# Substitutions in a minibinder against a bacterial DUF4433 protein

The starting design is a 66-residue minibinder that lays a helix, several strands and an acidic tail against a bacterial DUF4433 domain-containing protein. All structures and binding effects here are computed, and none of these binders has been made or assayed.

Target sequence: MRLFHFSENADIDRFVPRPVRTPAQRPAGMAWLNGPLVWAIAQAHQRLYLFPRECPRIVMWATGETADVDRKAWLGDMAPGMEAVAYVEQSWAERLGHAALARYEFPTESFVDIHDVGMWVSPETVVPDAVARITDLPDALSACRTELRFVESLLPFKPVWNSTVHASGIRLRNAAGWH

Starting binder sequence: MYMEGRIKPENEREELEELMEQFWELFDEDTDDEADVLNVQLKRDPDGDFYVQVYLHDDPDDDDDQ

The two are predicted to dock like this:
């Protein structure tokens, strides 16, 4: 099992636990998730973060709980060999195509799985084991079996959350007309 | 923000649709517009009933202070 952290900043020597910027209401006994923590993404879910930091995106895939009708409706046109679809607004296509990210790999011993789509957290300072530069994000997404699609707006995709298809929405505050 | 709702096994699709409509109304009225990560997870409890967990993470991956 490998844990990553993606950043546009390639000069981070160590990751110090930080509280979240806006504390969230949490289930009983889970208030500690507001921090201070270091956050990592498991390799299996890295497709969620192969984007410029501020790029709004909706990423969809089928799980064991996904009904066949929903799979066909939302994922039925997915290219062979792909596991997920990522929707990005066309206005981000140039920025995404030219972006570079640093992928930090973390030692795992201090991390705890919070069972939220591959997110792991550490209450301790983490020094990366390795740093890699990712310079072709569309290619990196394809290598993760993630089909990248550009659309005029993410708004028409809100109904996916009324279905049994899993969807993660990231940086949606930056999506055109999202509010 | 965290929200959870139970889905009856007999009308799972209709219950999911209704529950998510209620969550979207709450998001529009009470949720911080700056939410960074929205994950909606459909799970089964030990009795086999579906439930939905909705997580909003405001800034789980902010590097600005590193």

The binder's second strand pairs with a target strand, forming backbone hydrogen bonds to target His166, Gly169 and Arg171. Binder Met20, Trp24, Leu38 and Val40 gather around target Trp161. Binder Arg13 and Arg44 form salt bridges with target Asp70 and Glu65, respectively. The second and third strands both meet target Asp116, and the tail reaches target Arg18, Arg21 and Arg53.

Each mutant is compared with the parent, the best design so far, and the parent is replaced only when a mutant comes out ahead.

## D33K

Binder Asp33, in the loop after the helix, only grazes target Arg173. Reversing its charge is predicted to be harmless, and the parent stays. The lysine just brushes target His179, so neither side chain seems to contribute much.

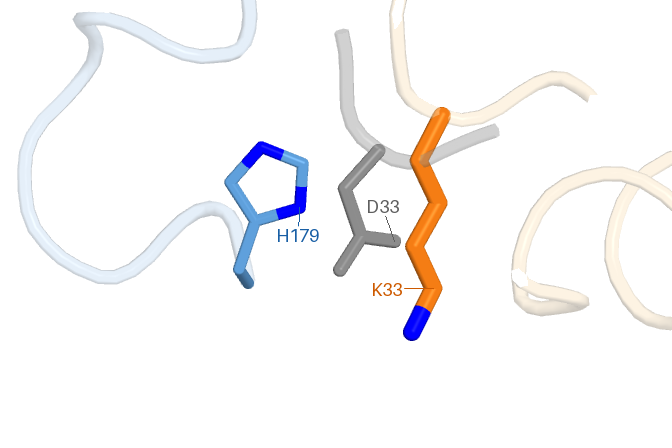
D33K near target His179, with the old side chain in gray, the new one in orange and the target in blue. Dashes in these pictures mark polar contacts in a single prediction; some don't hold up in repeat predictions, and the text doesn't count them.

## D58K

Binder Asp58, at the start of the tail, hydrogen-bonds to the backbone of target Thr22. With lysine the prediction is essentially unchanged, and the parent is kept. The new side chain rests against target Ala24, which may make up for the lost bond.

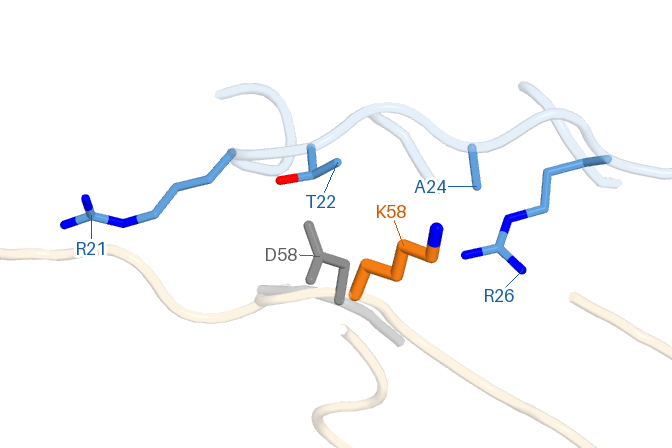
D58K beside target Arg21, Thr22, Ala24 and Arg26.

## N39Y

Binder Asn39, in the second strand, hydrogen-bonds to target Asp116 and Ser168 and lies against target Val117. The modelled interface deteriorates sharply with tyrosine. The mutant has no reliable placement on the target, probably because a bulky ring cannot fit where the small amide bridges polar groups.

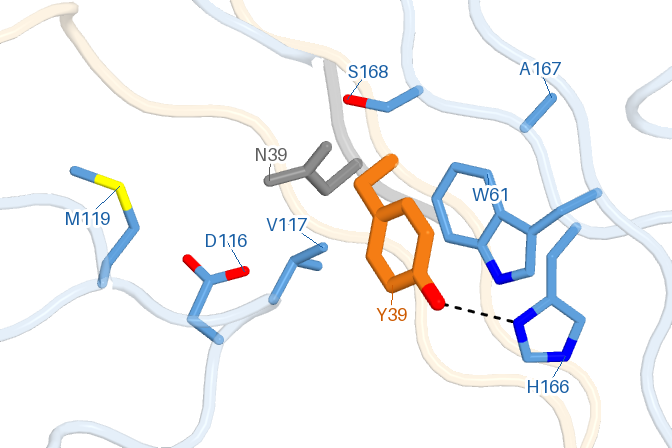
N39Y among target Trp61, Asp116, Val117, Met119, His166, Ala167 and Ser168.

## L16V

Binder Leu16, on the helix, sits against target Asn162, Ser163 and Thr164. The predicted effect of valine is negative. No dependable binding position emerges, and one possible reason is that the shorter side chain cannot reach this stretch of the target.

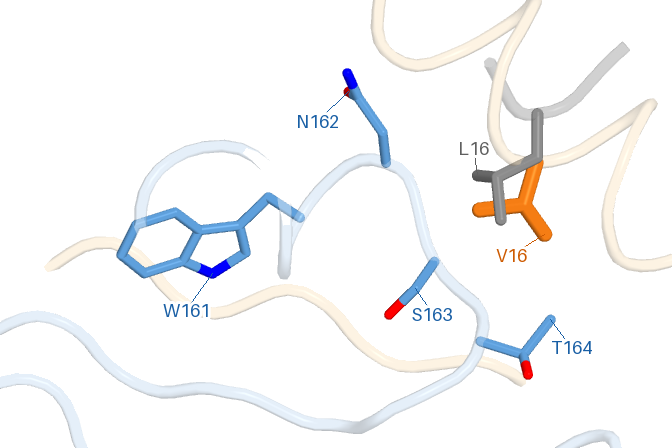
L16V facing target Trp161, Asn162, Ser163 and Thr164.

## L16I + E34D + L42H

Binder Leu16 contacts target Asn162 through Thr164, loop residue Glu34 has no lasting partner, and second-strand Leu42 touches target Glu65 and Thr164. This mutant comes out ahead in the prediction and becomes the parent.

Binder His42 keeps the leucine's contacts and adds a hydrogen bond to the backbone of target Ser163. Binder Ile16 retains target Asn162, which binder Arg13 and Glu17 now also engage, while Asp34 makes only glancing contacts. Histidine plausibly suits this polar patch, but the substitutions cannot be credited separately.

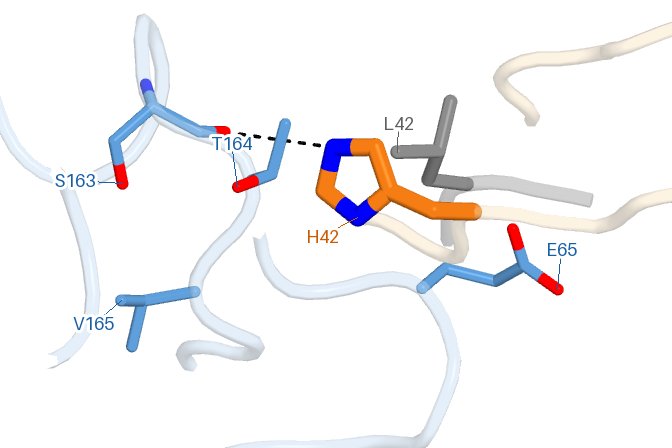
L42H with target Glu65, Ser163, Thr164 and Val165.

## M1A + W24Q + A35G

Trp24, on the binder's helix, lies against target Lys158, Trp161 and Trp178. Binder Met1 skims target Ala24 and Gln25, and Ala35, in a binder loop, has no consistent contact. Together the substitutions are predicted to be harmful. Binder Gln24 loses touch with the target, while the other two positions behave as before. Lost aromatic packing is a likely cause, though glycine could also loosen the loop.

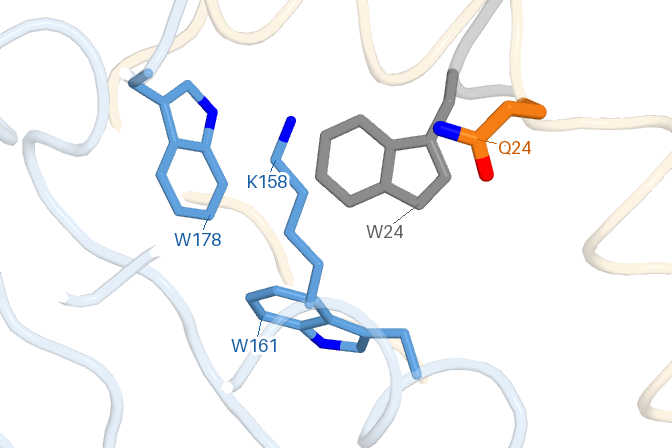
W24Q near target Lys158, Trp161 and Trp178.

## F27V

Binder Phe27, late in the helix, leans on target Trp178. The valine mutant comes out behind in the prediction. Valine makes no lasting contact, and binder Trp24 also parts from target Trp178, suggesting that the large ring helps hold this aromatic cluster together.

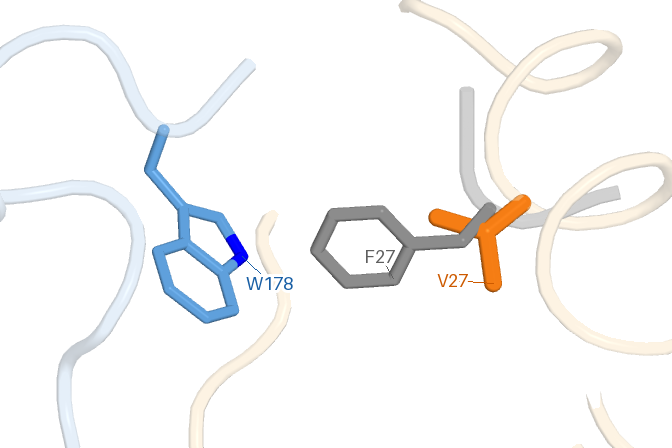
F27V beside target Trp178.

## R13N

Binder Arg13, early in the helix, forms a salt bridge with target Asp70 and a hydrogen bond to the backbone of target Asn162. Asparagine has a negative predicted effect. It only brushes target Asn162, apparently lacking the length and charge to keep either bond.

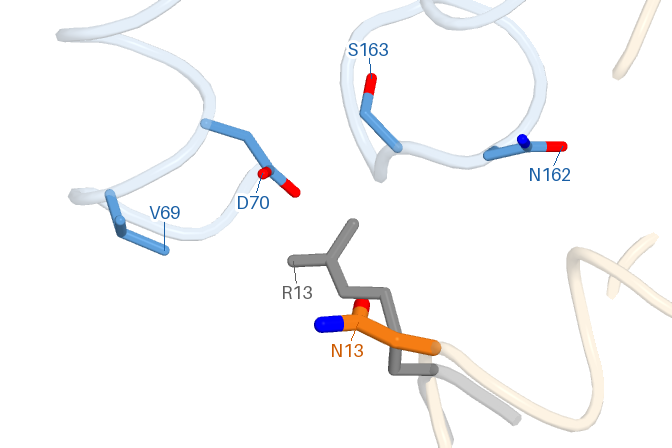
R13N with target Val69, Asp70, Asn162 and Ser163.

## V40I

Binder Val40, in the second strand, touches target Trp161 and bonds through its backbone to target His166. With isoleucine, the modelled interface deteriorates. The tryptophan contact survives, but the backbone bond shifts to binder His42, and binder Arg13 and Glu17 lose target Asn162. The extra methyl group may crowd an already filled space.

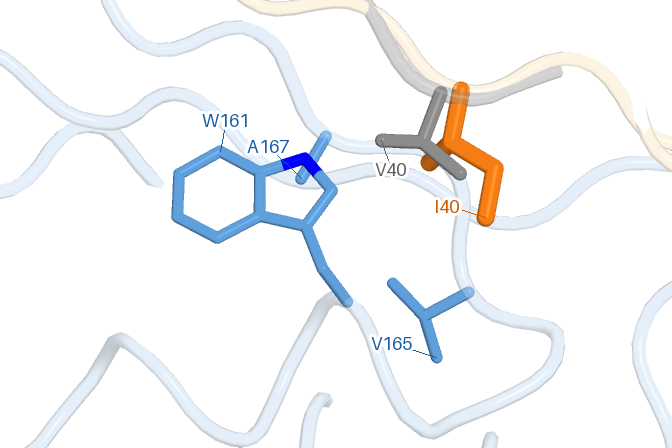
V40I against target Trp161, Val165 and Ala167.

## M20I

Binder Met20 extends from the middle of the helix onto target Trp161. Isoleucine is predicted to be very harmful. The binder no longer settles convincingly on the target. Both residues are hydrophobic, so shape probably matters: flexible methionine can bend along a ring in a way that shorter, branched isoleucine cannot.

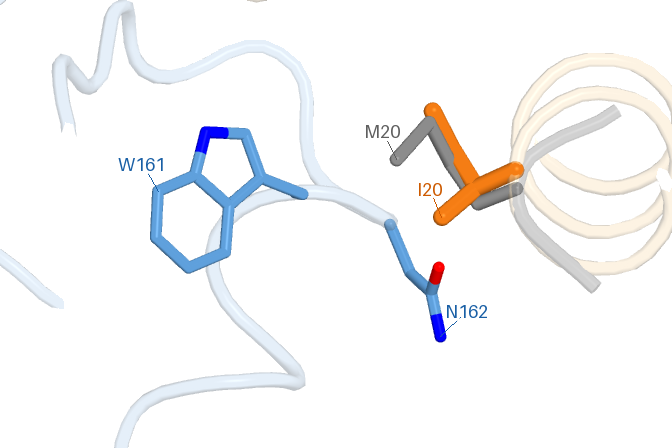
M20I next to target Trp161 and Asn162.

## Y55I

Binder Tyr55, in the third strand, rests on target Asp116. The modelled interface improves with isoleucine, and this mutant becomes the parent. The new side chain touches the aspartate only lightly, so the contacts do not explain the gain. Isoleucine's general preference for strands may contribute.

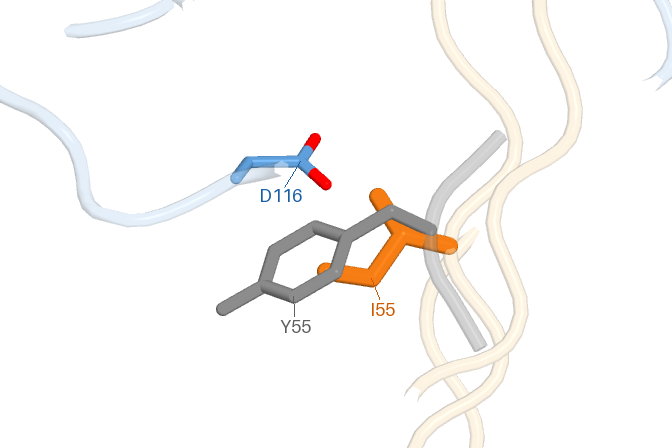
Y55I beside target Asp116.

## E12I + Q41E + R44M

Glu12, on the binder's helix, grazes target Thr164. In the second strand, Gln41 hydrogen-bonds to target Asp116 and touches target Val117, while Arg44 pairs with target Glu65. The predicted effect is strongly negative, and no trustworthy arrangement of the complex remains. Placing an acid beside an aspartate and removing a salt bridge are both plausible causes, which this mutant cannot separate.

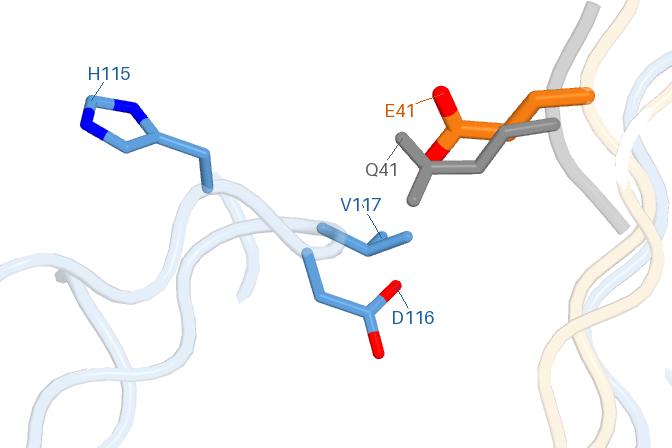
Q41E near target His115, Asp116 and Val117.

## M1Y + R13Q + P60A

Binder Met1 skims target Ala24 and Gln25, and binder Arg13 bonds to target Asp70 and Asn162. Pro60, in the tail, nestles among target Trp39, Tyr49 and Met119. This mutant falls far behind in the prediction.

Binder Tyr1 stays peripheral, Gln13 loses the arginine's bonds, and Ala60 leaves the hydrophobic patch, only brushing target Arg21. The loss at position 13 echoes R13N, and removing the proline may add to it.

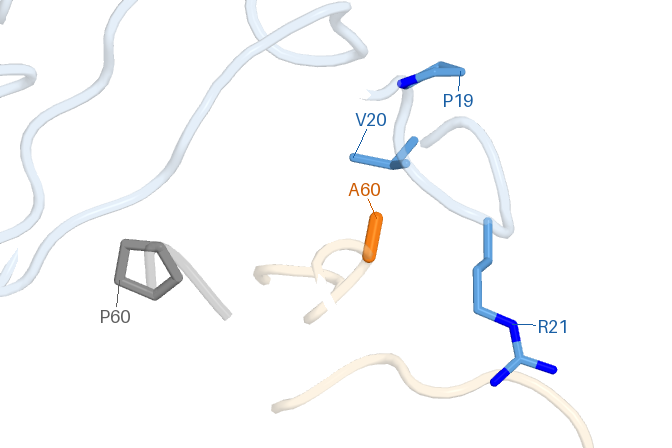
P60A with target Pro19, Val20 and Arg21, the old binder superimposed on the new pose.

## Y2F

Binder Tyr2, in the first strand, lies against target Pro27. Removing its hydroxyl is predicted to be harmful. Phenylalanine keeps the proline contact, while polar bonds disappear elsewhere, including that between binder Asp34 and target Thr22. The local contacts offer no clear explanation.

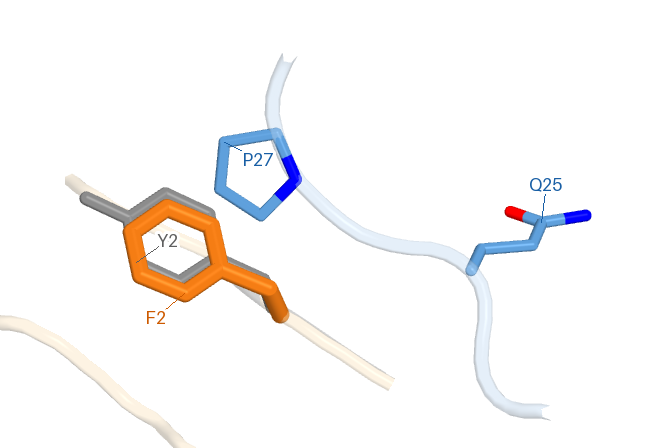
Y2F beside target Gln25 and Pro27.

## F27M + D36Y + V37I

Binder Phe27 contacts target Arg173 and Trp178. In the second strand, Asp36 bonds to the backbone of target Arg171 and Leu172 and pairs with target Arg173, while Val37 touches target Ile170. The modelled interface deteriorates.

Binder Tyr36 keeps the strand pairing and hydrogen-bonds to target Trp178 but gives up the salt bridge. Binder Ile37 adds contact with target Tyr49, and binder Met27 finds no stable partner. The missing ring at position 27 and charge at position 36 may outweigh the additions.

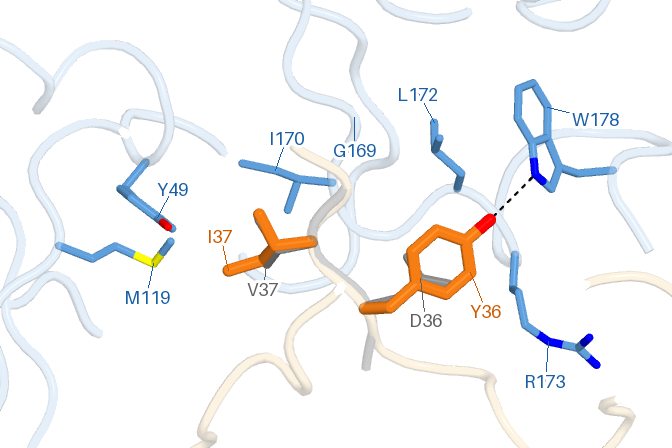
D36Y and V37I among target Tyr49, Met119, Gly169, Ile170, Leu172, Arg173 and Trp178.

## D58P

In this parent, binder Asp58 touches target Val20 and hydrogen-bonds to the backbone of target Arg21. Proline comes out behind in the prediction. It keeps the valine contact but loses the bond. Since lysine is tolerated here in the starting design, proline's backbone restriction is a likelier cause than the missing acid.

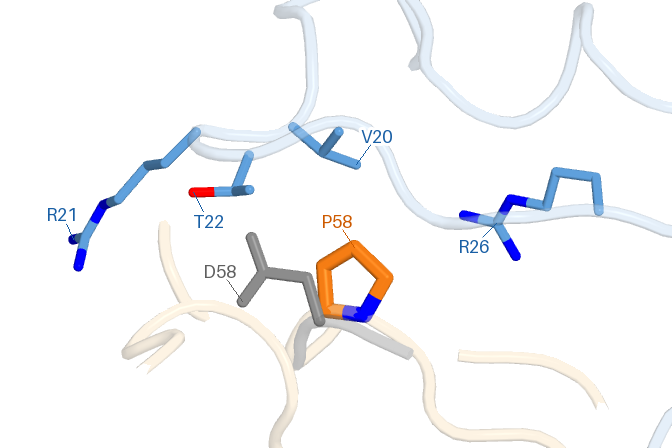
D58P with target Val20, Arg21, Thr22 and Arg26.

## R44N

Binder Arg44 lies along target Glu65 and forms a salt bridge with it. Asparagine has a strongly negative predicted effect. It still hydrogen-bonds to the glutamate, but a short, neutral amide seems a poor replacement for the charge pair. This also fits the earlier mutant containing R44M.

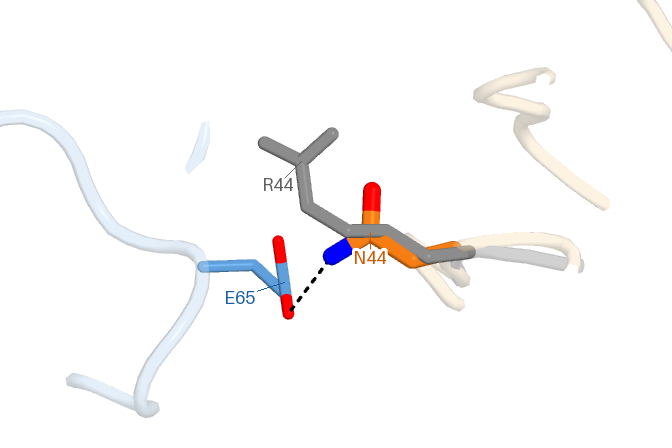
R44N facing target Glu65.

## H57N

Binder His57, at the end of the third strand, hydrogen-bonds to target Asp116 and touches target Met119. Asparagine is predicted to be helpful and is carried forward. It keeps these contacts, adds a hydrogen bond to target Arg26 and meets target Trp39. Elsewhere, binder Asp36 moves its salt bridge from target Arg173 to Arg171. A compact amide, able to donate and accept hydrogen bonds, probably suits the space between an aspartate and an arginine.

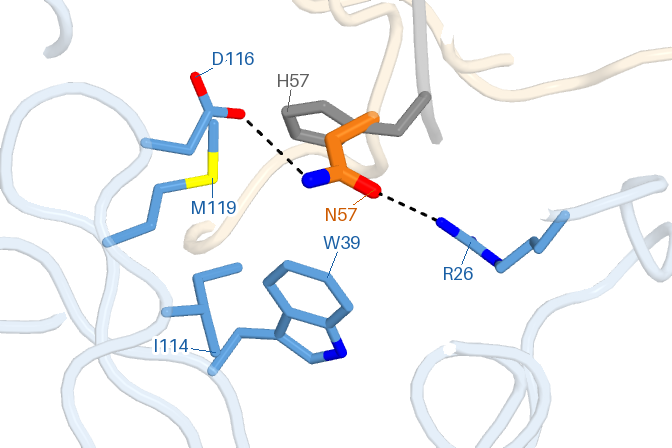
H57N among target Arg26, Trp39, Ile114, Asp116 and Met119.

## The resulting design

The best design carries L16I + E34D + L42H + Y55I + H57N. It comes out far ahead of the starting design in the prediction, with a confidently modelled interface.

Final binder sequence: MYMEGRIKPENEREEIEELMEQFWELFDEDTDDDADVLNVQHKRDPDGDFYVQVILNDDPDDDDDQ

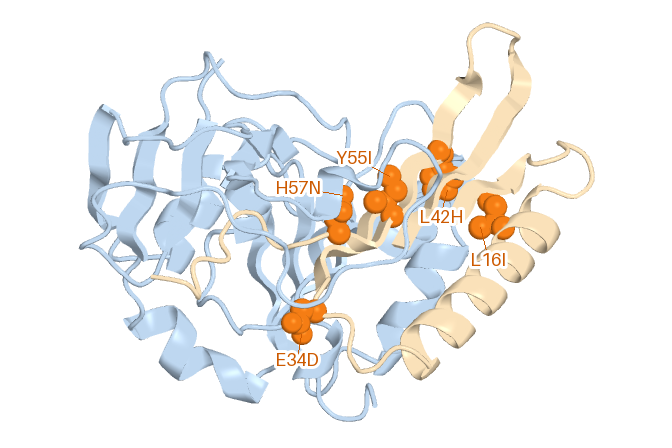
The final complex, with the target in pale blue, the binder in pale orange and side chains that differ from the start as orange spheres.

## What the predictions favor

The predictions favor a binder strand paired along target His166 to Arg171, beside a closely fitted hydrophobic cluster on target Trp161 and Trp178. On the binder, this calls for flexible Met20, compact Val40 and aromatic Phe27, and probably Trp24, whose replacement appears only in combination.

Around this core, long, positive side chains are favored at binder positions 13 and 44, facing target Asp70 and Glu65. Small amides at binder positions 39 and 57 suit the hydrogen-bond network around target Asp116. Isoleucine is preferred to tyrosine at binder position 55, and tyrosine to phenylalanine at position 2, for unclear reasons. Binder Ile16, Asp34 and His42 are supported as a group. The tail sets Pro60 on a hydrophobic patch and its acids against target arginines, although no mutant isolates those contributions.

The changes to avoid in the binder, according to the predictions, are above all a bulky ring at position 39, branched isoleucine at 20 and loss of the positive charge at 44. Smaller predicted penalties follow from shortening the side chain at 13, 16 or 27, enlarging it at 40, or placing proline at 58.